The target is the DUF6894 domain-containing protein from Rhizobium.

Target sequence: MPRFYFNILSEAGSLDDWEGTELADLDAARIEAVHDARALMSSAVLLGYDIASRSVEIRNETGDILLVLPFSEAVKRVG

Starting nanobody (VHH), numbered sequentially along the chain: QVQLVESGGGMVQPGGSLRLSCAASGFTFSDYYMSWVRRAPGKGPEWVSTINDDGEHTSYADSVKGRFTISRDNAKNTLYLQMNSLKPEDTALYYCAREKYRRMPLTFDHWGQGTQVTVSS

Backbone model:
């Protein structure tokens, strides 16, 4: 299975994913990135902060950027 | 019970150095990624640095790259932050934080009470 790397991009800099995750394809990696973004936003909301300006950057094993998912796209605004 | 206790803060002049320590207990320290997070007066938490479980990989916020060095001693259950070339902007309460899951970086489930660093002329 291919391995994908999920870096967190923010105003402060990039936190690189050193281990990566084996997933079936890019569609699976996008789903995983959505879950990561939601988990991070959930933790930040409990502390009173909005981090929707961050992004998940998905790379392959050779370092190519496959997708950049803004945190804001991981949730739907309702109300 | 998970405990994280920071120490080593203090008052220092610009350009000075401090070394922060974080004593960890109540969990298997060597299984966890660890981070330093700081909070300046009137501001939200700011990520400073992260180190992986065996210490082979480190990452830094842009504002501290080249000045701060994160390290760990798994035999002593201790996390460190060596801070050099300190600036007034580094004034903050510094927290040691444990990452909840390796696959969800910057998701912290425990942190200590913090140690104050004050950089003033």

Every structure and effect described here is a prediction, and none rests on a binding measurement.

## Trial 1: T58L

T58L, in the binder's CDR2, lowers computed binding. Leucine replaces a small hydroxyl-bearing side chain with a larger hydrophobic one. Neither version can be placed reliably on the target, so contacts cannot explain the drop. The starting design remains the current lead.

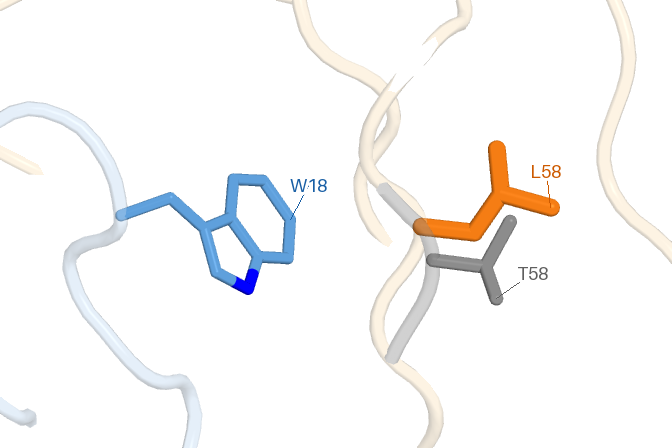
T58L near target Trp18, with the old side chain in gray, the new one in orange and the target in blue. Dashes in these pictures mark polar contacts in a single prediction; the text counts only contacts that most of the models share.

## Trial 2: P105S

The calculation disfavors P105S in CDR3. The binding geometry is uncertain both before and after the mutation. Serine gives up proline's backbone restraint and its nonpolar ring, and either loss might matter. The binder keeps Pro105.

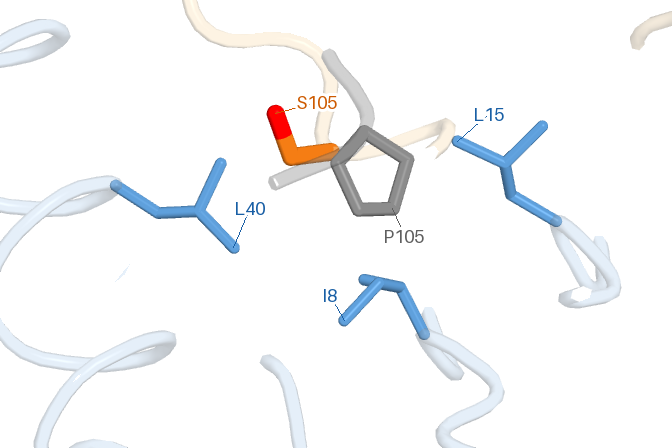
P105S with target Ile8, Leu15 and Leu40.

## Trial 3: T107L

With T107L in CDR3, computed binding goes up. The complex now has a well-defined arrangement, in which the new leucine rests against the target's helical residues Ala39 and Leu40. These nonpolar side chains probably suit leucine better than the shorter, more polar threonine. This variant becomes the current lead.

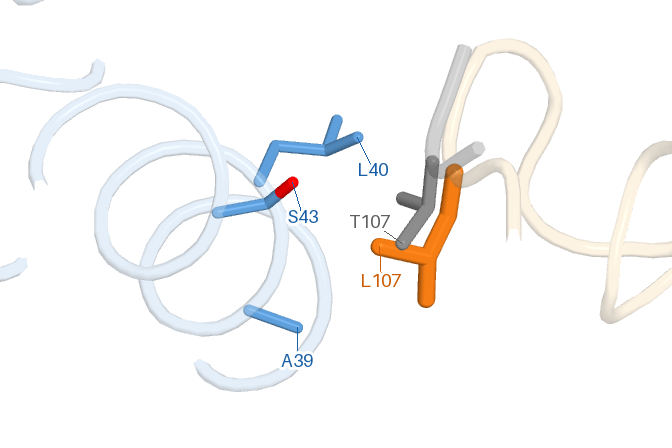
T107L with target Ala39, Leu40 and Ser43.

## Trial 4: R103S

R103S, in CDR3, is expected to hurt. In the current lead, the arginine lies against target Thr21 and forms salt bridges with target Glu32 and Asp36, one helical turn apart. Serine has neither the reach nor the charge to do this, which may explain why the variant has no dependable placement.

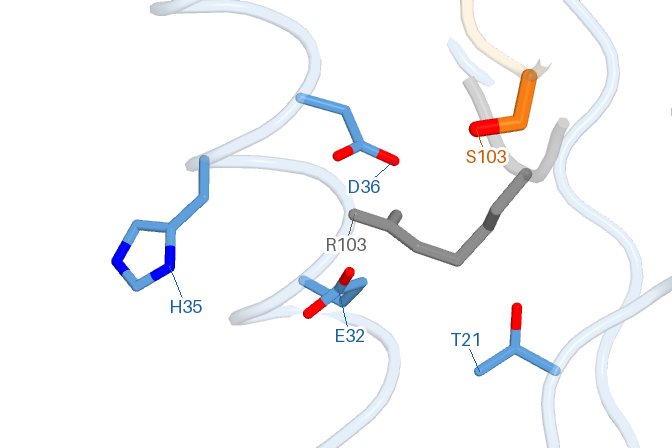
R103S with target Thr21, Glu32, His35 and Asp36.

## Trial 5: H57V

Computed binding falls sharply with H57V in CDR2. The histidine packs against Trp18 in a target loop, whereas with valine the binder's position becomes uncertain. A flat imidazole ring plausibly meets the broad indole in a way that a short, branched side chain cannot.

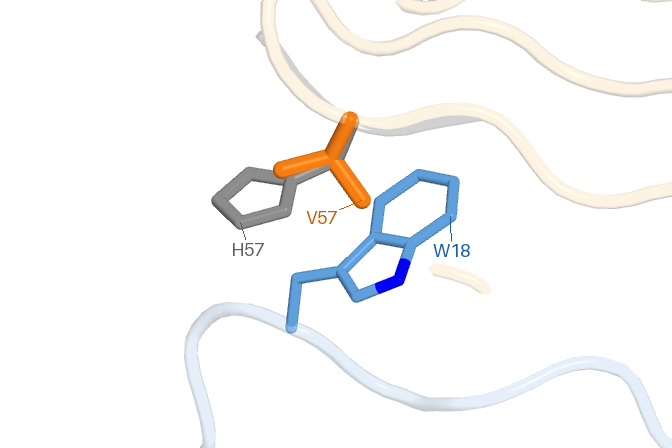
H57V beside target Trp18, with the variant laid onto the earlier design's pose.

## Trial 6: M104I

M104I in CDR3 is favored by the calculation. Methionine touches target Asp36, Ala39 and Leu40, and isoleucine retains the contacts with Asp36 and Leu40. The gain may come from fit, since a stiffer, branched side chain has less freedom to lose against the helix. The current lead now carries T107L+M104I.

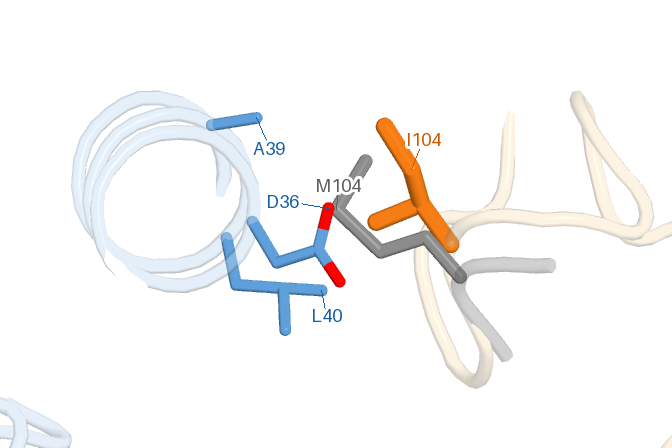
M104I with target Asp36, Ala39 and Leu40.

## Trial 7: I51T

I51T in CDR2 leaves computed binding about the same. Both side chains only graze target Trp18, so their different polarity probably matters little to the interface. Binder Ser59 picks up a contact with target Leu15 without evident benefit, and the mutation is not kept.

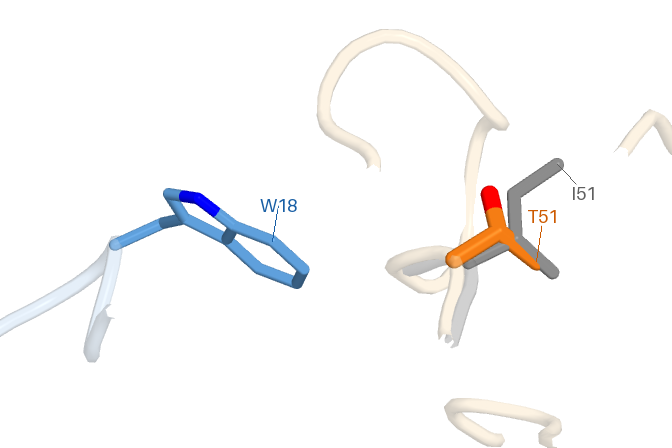
I51T near target Trp18.

## Trial 8: T58Y

The calculation is essentially indifferent to T58Y in CDR2. Tyrosine, like threonine, hardly reaches target Trp18, while binder Ser59 trades that partner for target Leu15. An aromatic ring seems to add little from such a peripheral position, and the current lead stands.

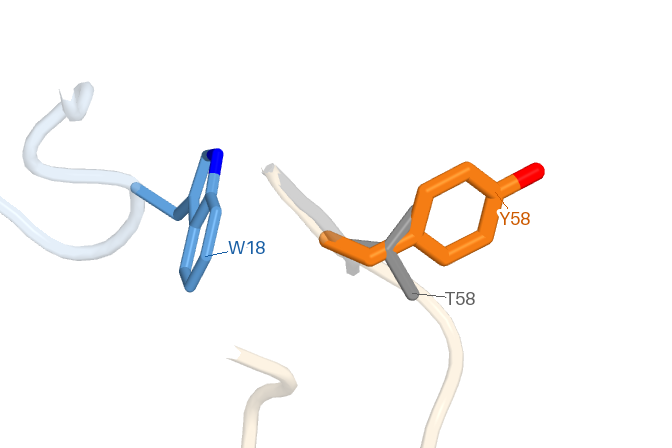
T58Y near target Trp18.

## Trial 9: R102P

R102P in CDR3 sends computed binding down. The arginine forms a salt bridge with Glu19 in a target loop, which proline merely brushes. Loss of the charge pair is the likely cause, though proline may also constrain the binder's loop unhelpfully.

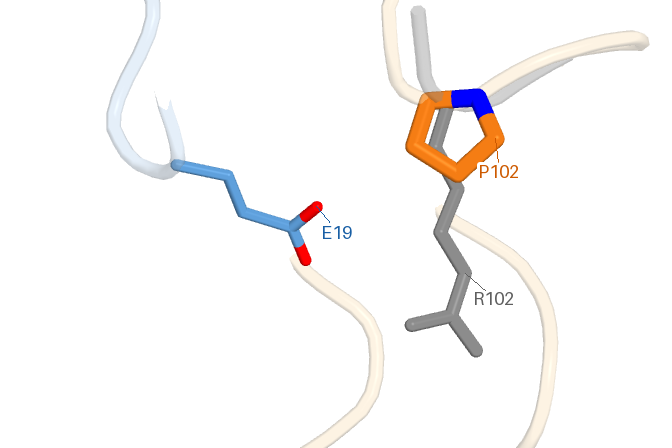
R102P with target Glu19.

## Trial 10: R103P

The CDR3 mutation R103P is strongly disfavored. Arginine's packing against target Thr21 and its salt bridges to Glu32 and Asp36 give way to a poorly defined complex. Serine and proline both remove the positive charge, and proline's restricted backbone may account for the heavier penalty.

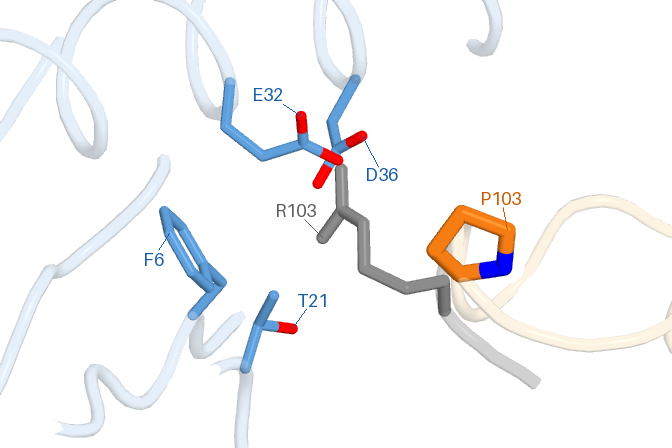
R103P with target Phe6, Thr21, Glu32 and Asp36.

## Trial 11: L106G

L106G in CDR3 raises computed binding by a large margin. Leucine sits against target Leu15, while glycine only skims Leu15 and Leu40. The new contacts appear elsewhere: binder Tyr33 and Arg102 now pack against target Glu19, and binder Pro105 against target Asp16, although binder Thr50 loses target Leu15.

Removing bulk, or allowing a backbone shape that suits glycine, apparently lets the neighbors settle closer. A side chain can thus touch the target and still be a liability. The current lead becomes T107L+M104I+L106G.

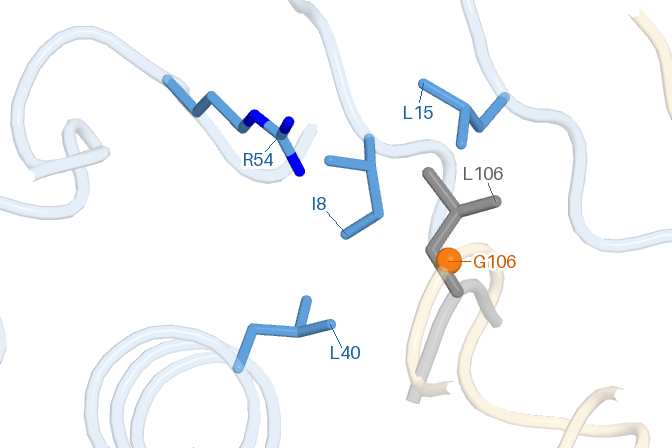
L106G with target Ile8, Leu15, Leu40 and Arg54.

## Trial 12: Y33F

Computed binding holds roughly steady with Y33F in CDR1. Phenylalanine preserves the ring's packing against target Trp18 and Glu19 but loses the hydrogen bond to Glu19, and binder Ser59 slips off target Trp18. The hydroxyl appears dispensable, but removing it brings no gain, so tyrosine stays.

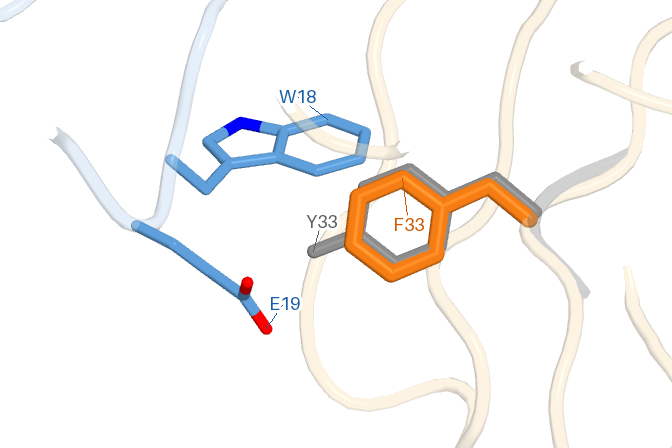
Y33F with target Trp18 and Glu19.

## Trial 13: P105D

P105D in CDR3 is expected to hurt badly. In the current lead, proline nestles among target Ile8, Leu15, Asp16 and Asp17, whereas the aspartate variant cannot be positioned with confidence. A carboxylate is probably unwelcome among nonpolar and acidic neighbors. Neutral serine is also disfavored in trial 2, which suggests that the ring itself matters too.

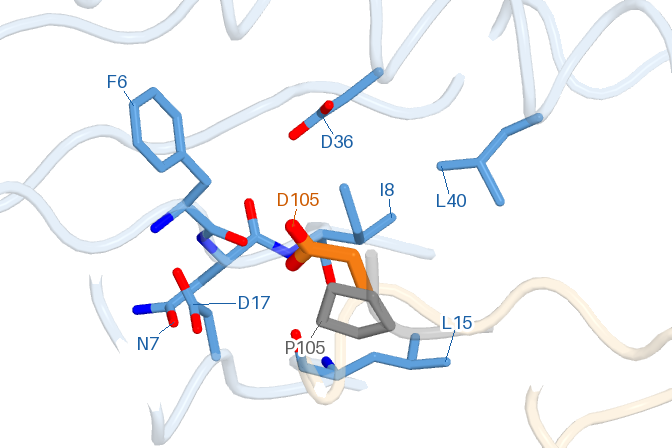
P105D laid onto the earlier design's pose, with target Phe6, Asn7, Ile8, Leu15, Asp17, Asp36 and Leu40.

## Trial 14: T50L

With T50L in CDR2, computed binding goes down. Both residues contact target Trp18, but binder Pro105 loses its contact with target Ile8. The bulkier leucine may shift the binder enough to loosen the fit of CDR3.

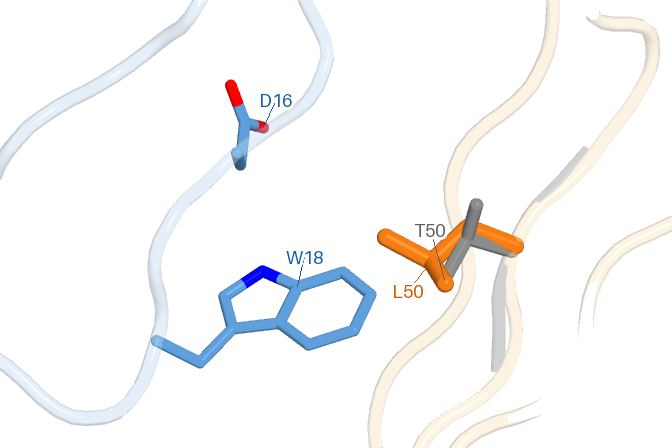
T50L with target Asp16 and Trp18.

## Trial 15: N52F

The calculation heavily disfavors N52F in CDR2. Phenylalanine meets target Trp18, as asparagine does, but binder Tyr33 loses its packing against target Trp18 and Glu19, along with its hydrogen bond to Glu19. The new ring seems to crowd out a useful neighbor.

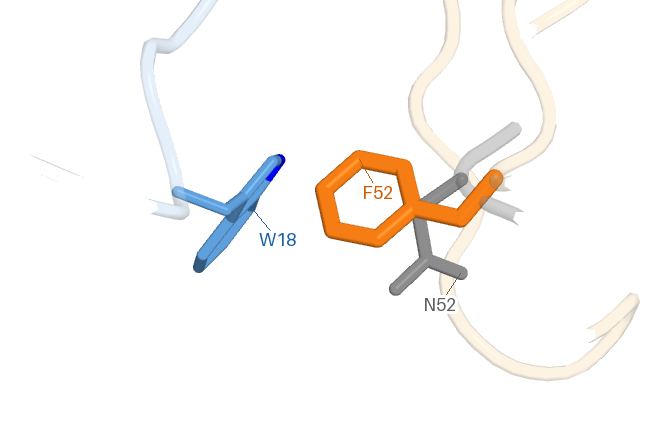
N52F with target Trp18.

## Trial 16: G106A

G106A in CDR3 reduces computed binding. Glycine and alanine both make only glancing contact with target Leu15 and Leu40, so the contacts do not explain the difference. That glycine outperforms both alanine and leucine points to tight space or a backbone conformation that disfavors any side chain.

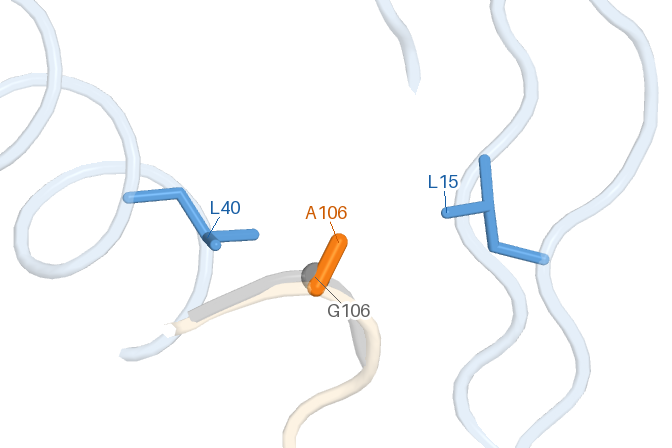
G106A with target Leu15 and Leu40.

## Trial 17: R102Y

R102Y in CDR3 is disfavored by the calculation. Arginine both packs and pairs its charge with target Glu19, while tyrosine finds no lasting partner. Binder Pro105 also loses target Asp16. Together with R102P, this suggests that the position needs its positive charge and that size is no substitute.

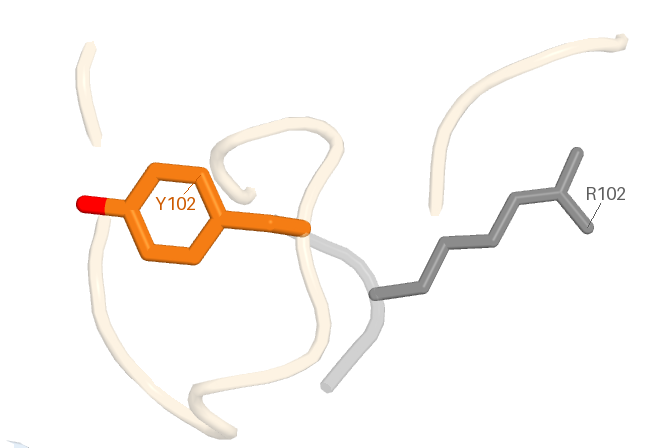
R102Y, with the old binder laid onto the new pose and no target residue close enough to be drawn.

## Trial 18: I51L

I51L in CDR2 makes no appreciable difference to computed binding. Leucine, like isoleucine and threonine, stays at the fringe of target Trp18, so this position seems to contribute little to recognition. The current lead keeps isoleucine.

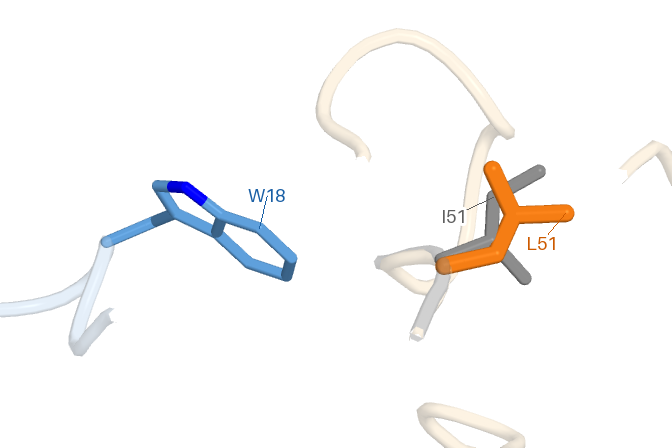
I51L near target Trp18.

## Trial 19: Y33M

Y33M in CDR1 is expected to hurt. Methionine still touches target Trp18 but loses both the packing and the hydrogen bond with target Glu19. Because phenylalanine is tolerated without that bond, the important feature is probably an aromatic ring that spans both target residues.

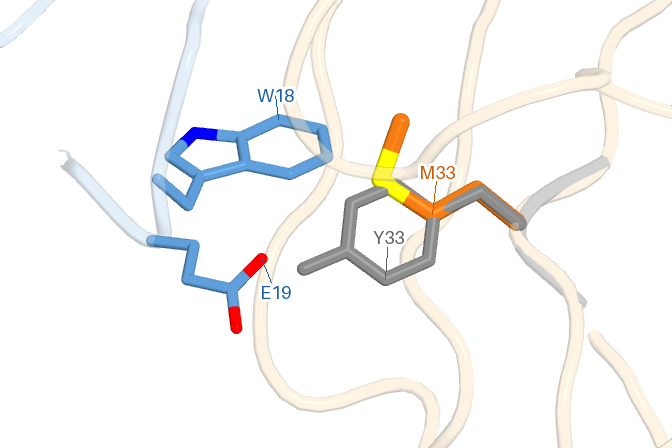
Y33M with target Trp18 and Glu19.

## What the predictions favor

The best design overall is T107L+M104I+L106G, with a confidently modelled interface and far better computed binding than the start.

Final sequence: QVQLVESGGGMVQPGGSLRLSCAASGFTFSDYYMSWVRRAPGKGPEWVSTINDDGEHTSYADSVKGRFTISRDNAKNTLYLQMNSLKPEDTALYYCAREKYRRIPGLFDHWGQGTQVTVSS

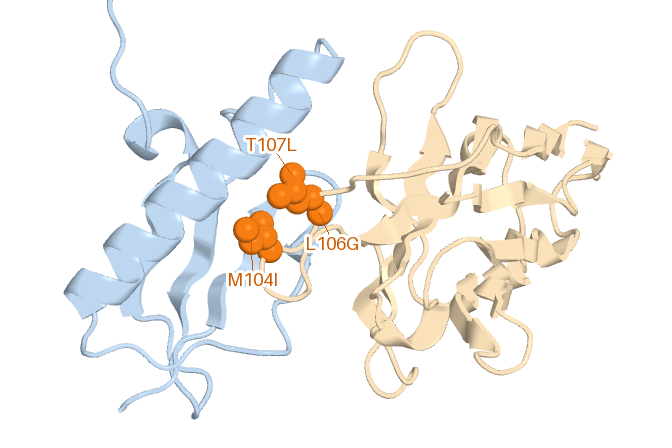
The whole final complex, with the target in pale blue, the binder in pale orange and the side chains changed by T107L+M104I+L106G as orange spheres.

In CDR3, the predictions favor positive charge alongside nonpolar packing. Binder Arg102 pairs with target Glu19, and binder Arg103 with target Asp36. Binder Ile104 and Leu107 cover the helix around target Leu40 with branched hydrophobic side chains. Between them, binder Pro105 fits against target Ile8 and Leu15, and Gly106 appears to let the loop sit close.

Target Trp18 is the other focus, surrounded by binder Tyr33, Thr50, Asn52, His57 and Ser59. The binder's framework adds contacts whose importance these trials do not test: Trp47 meets the target strand from Gly13 to Leu15, Ala61 and Asp62 meet target Ala12, Arg39 and Pro45 meet target Tyr49, and Trp111 meets target Leu47.

The calculation disfavors removing either CDR3 arginine, replacing binder Pro105 (especially with an acid), trading the rings at 33 or 57 for nonaromatic side chains, and adding bulk at 50, 52 or 106. The mutations tried at 51 and 58 offer no gain. It favors a binder with tyrosine or phenylalanine at 33, histidine at 57, compact residues at 50 and 52, arginines at 102 and 103, and a proline–glycine pair flanked by branched hydrophobic residues at 104 and 107.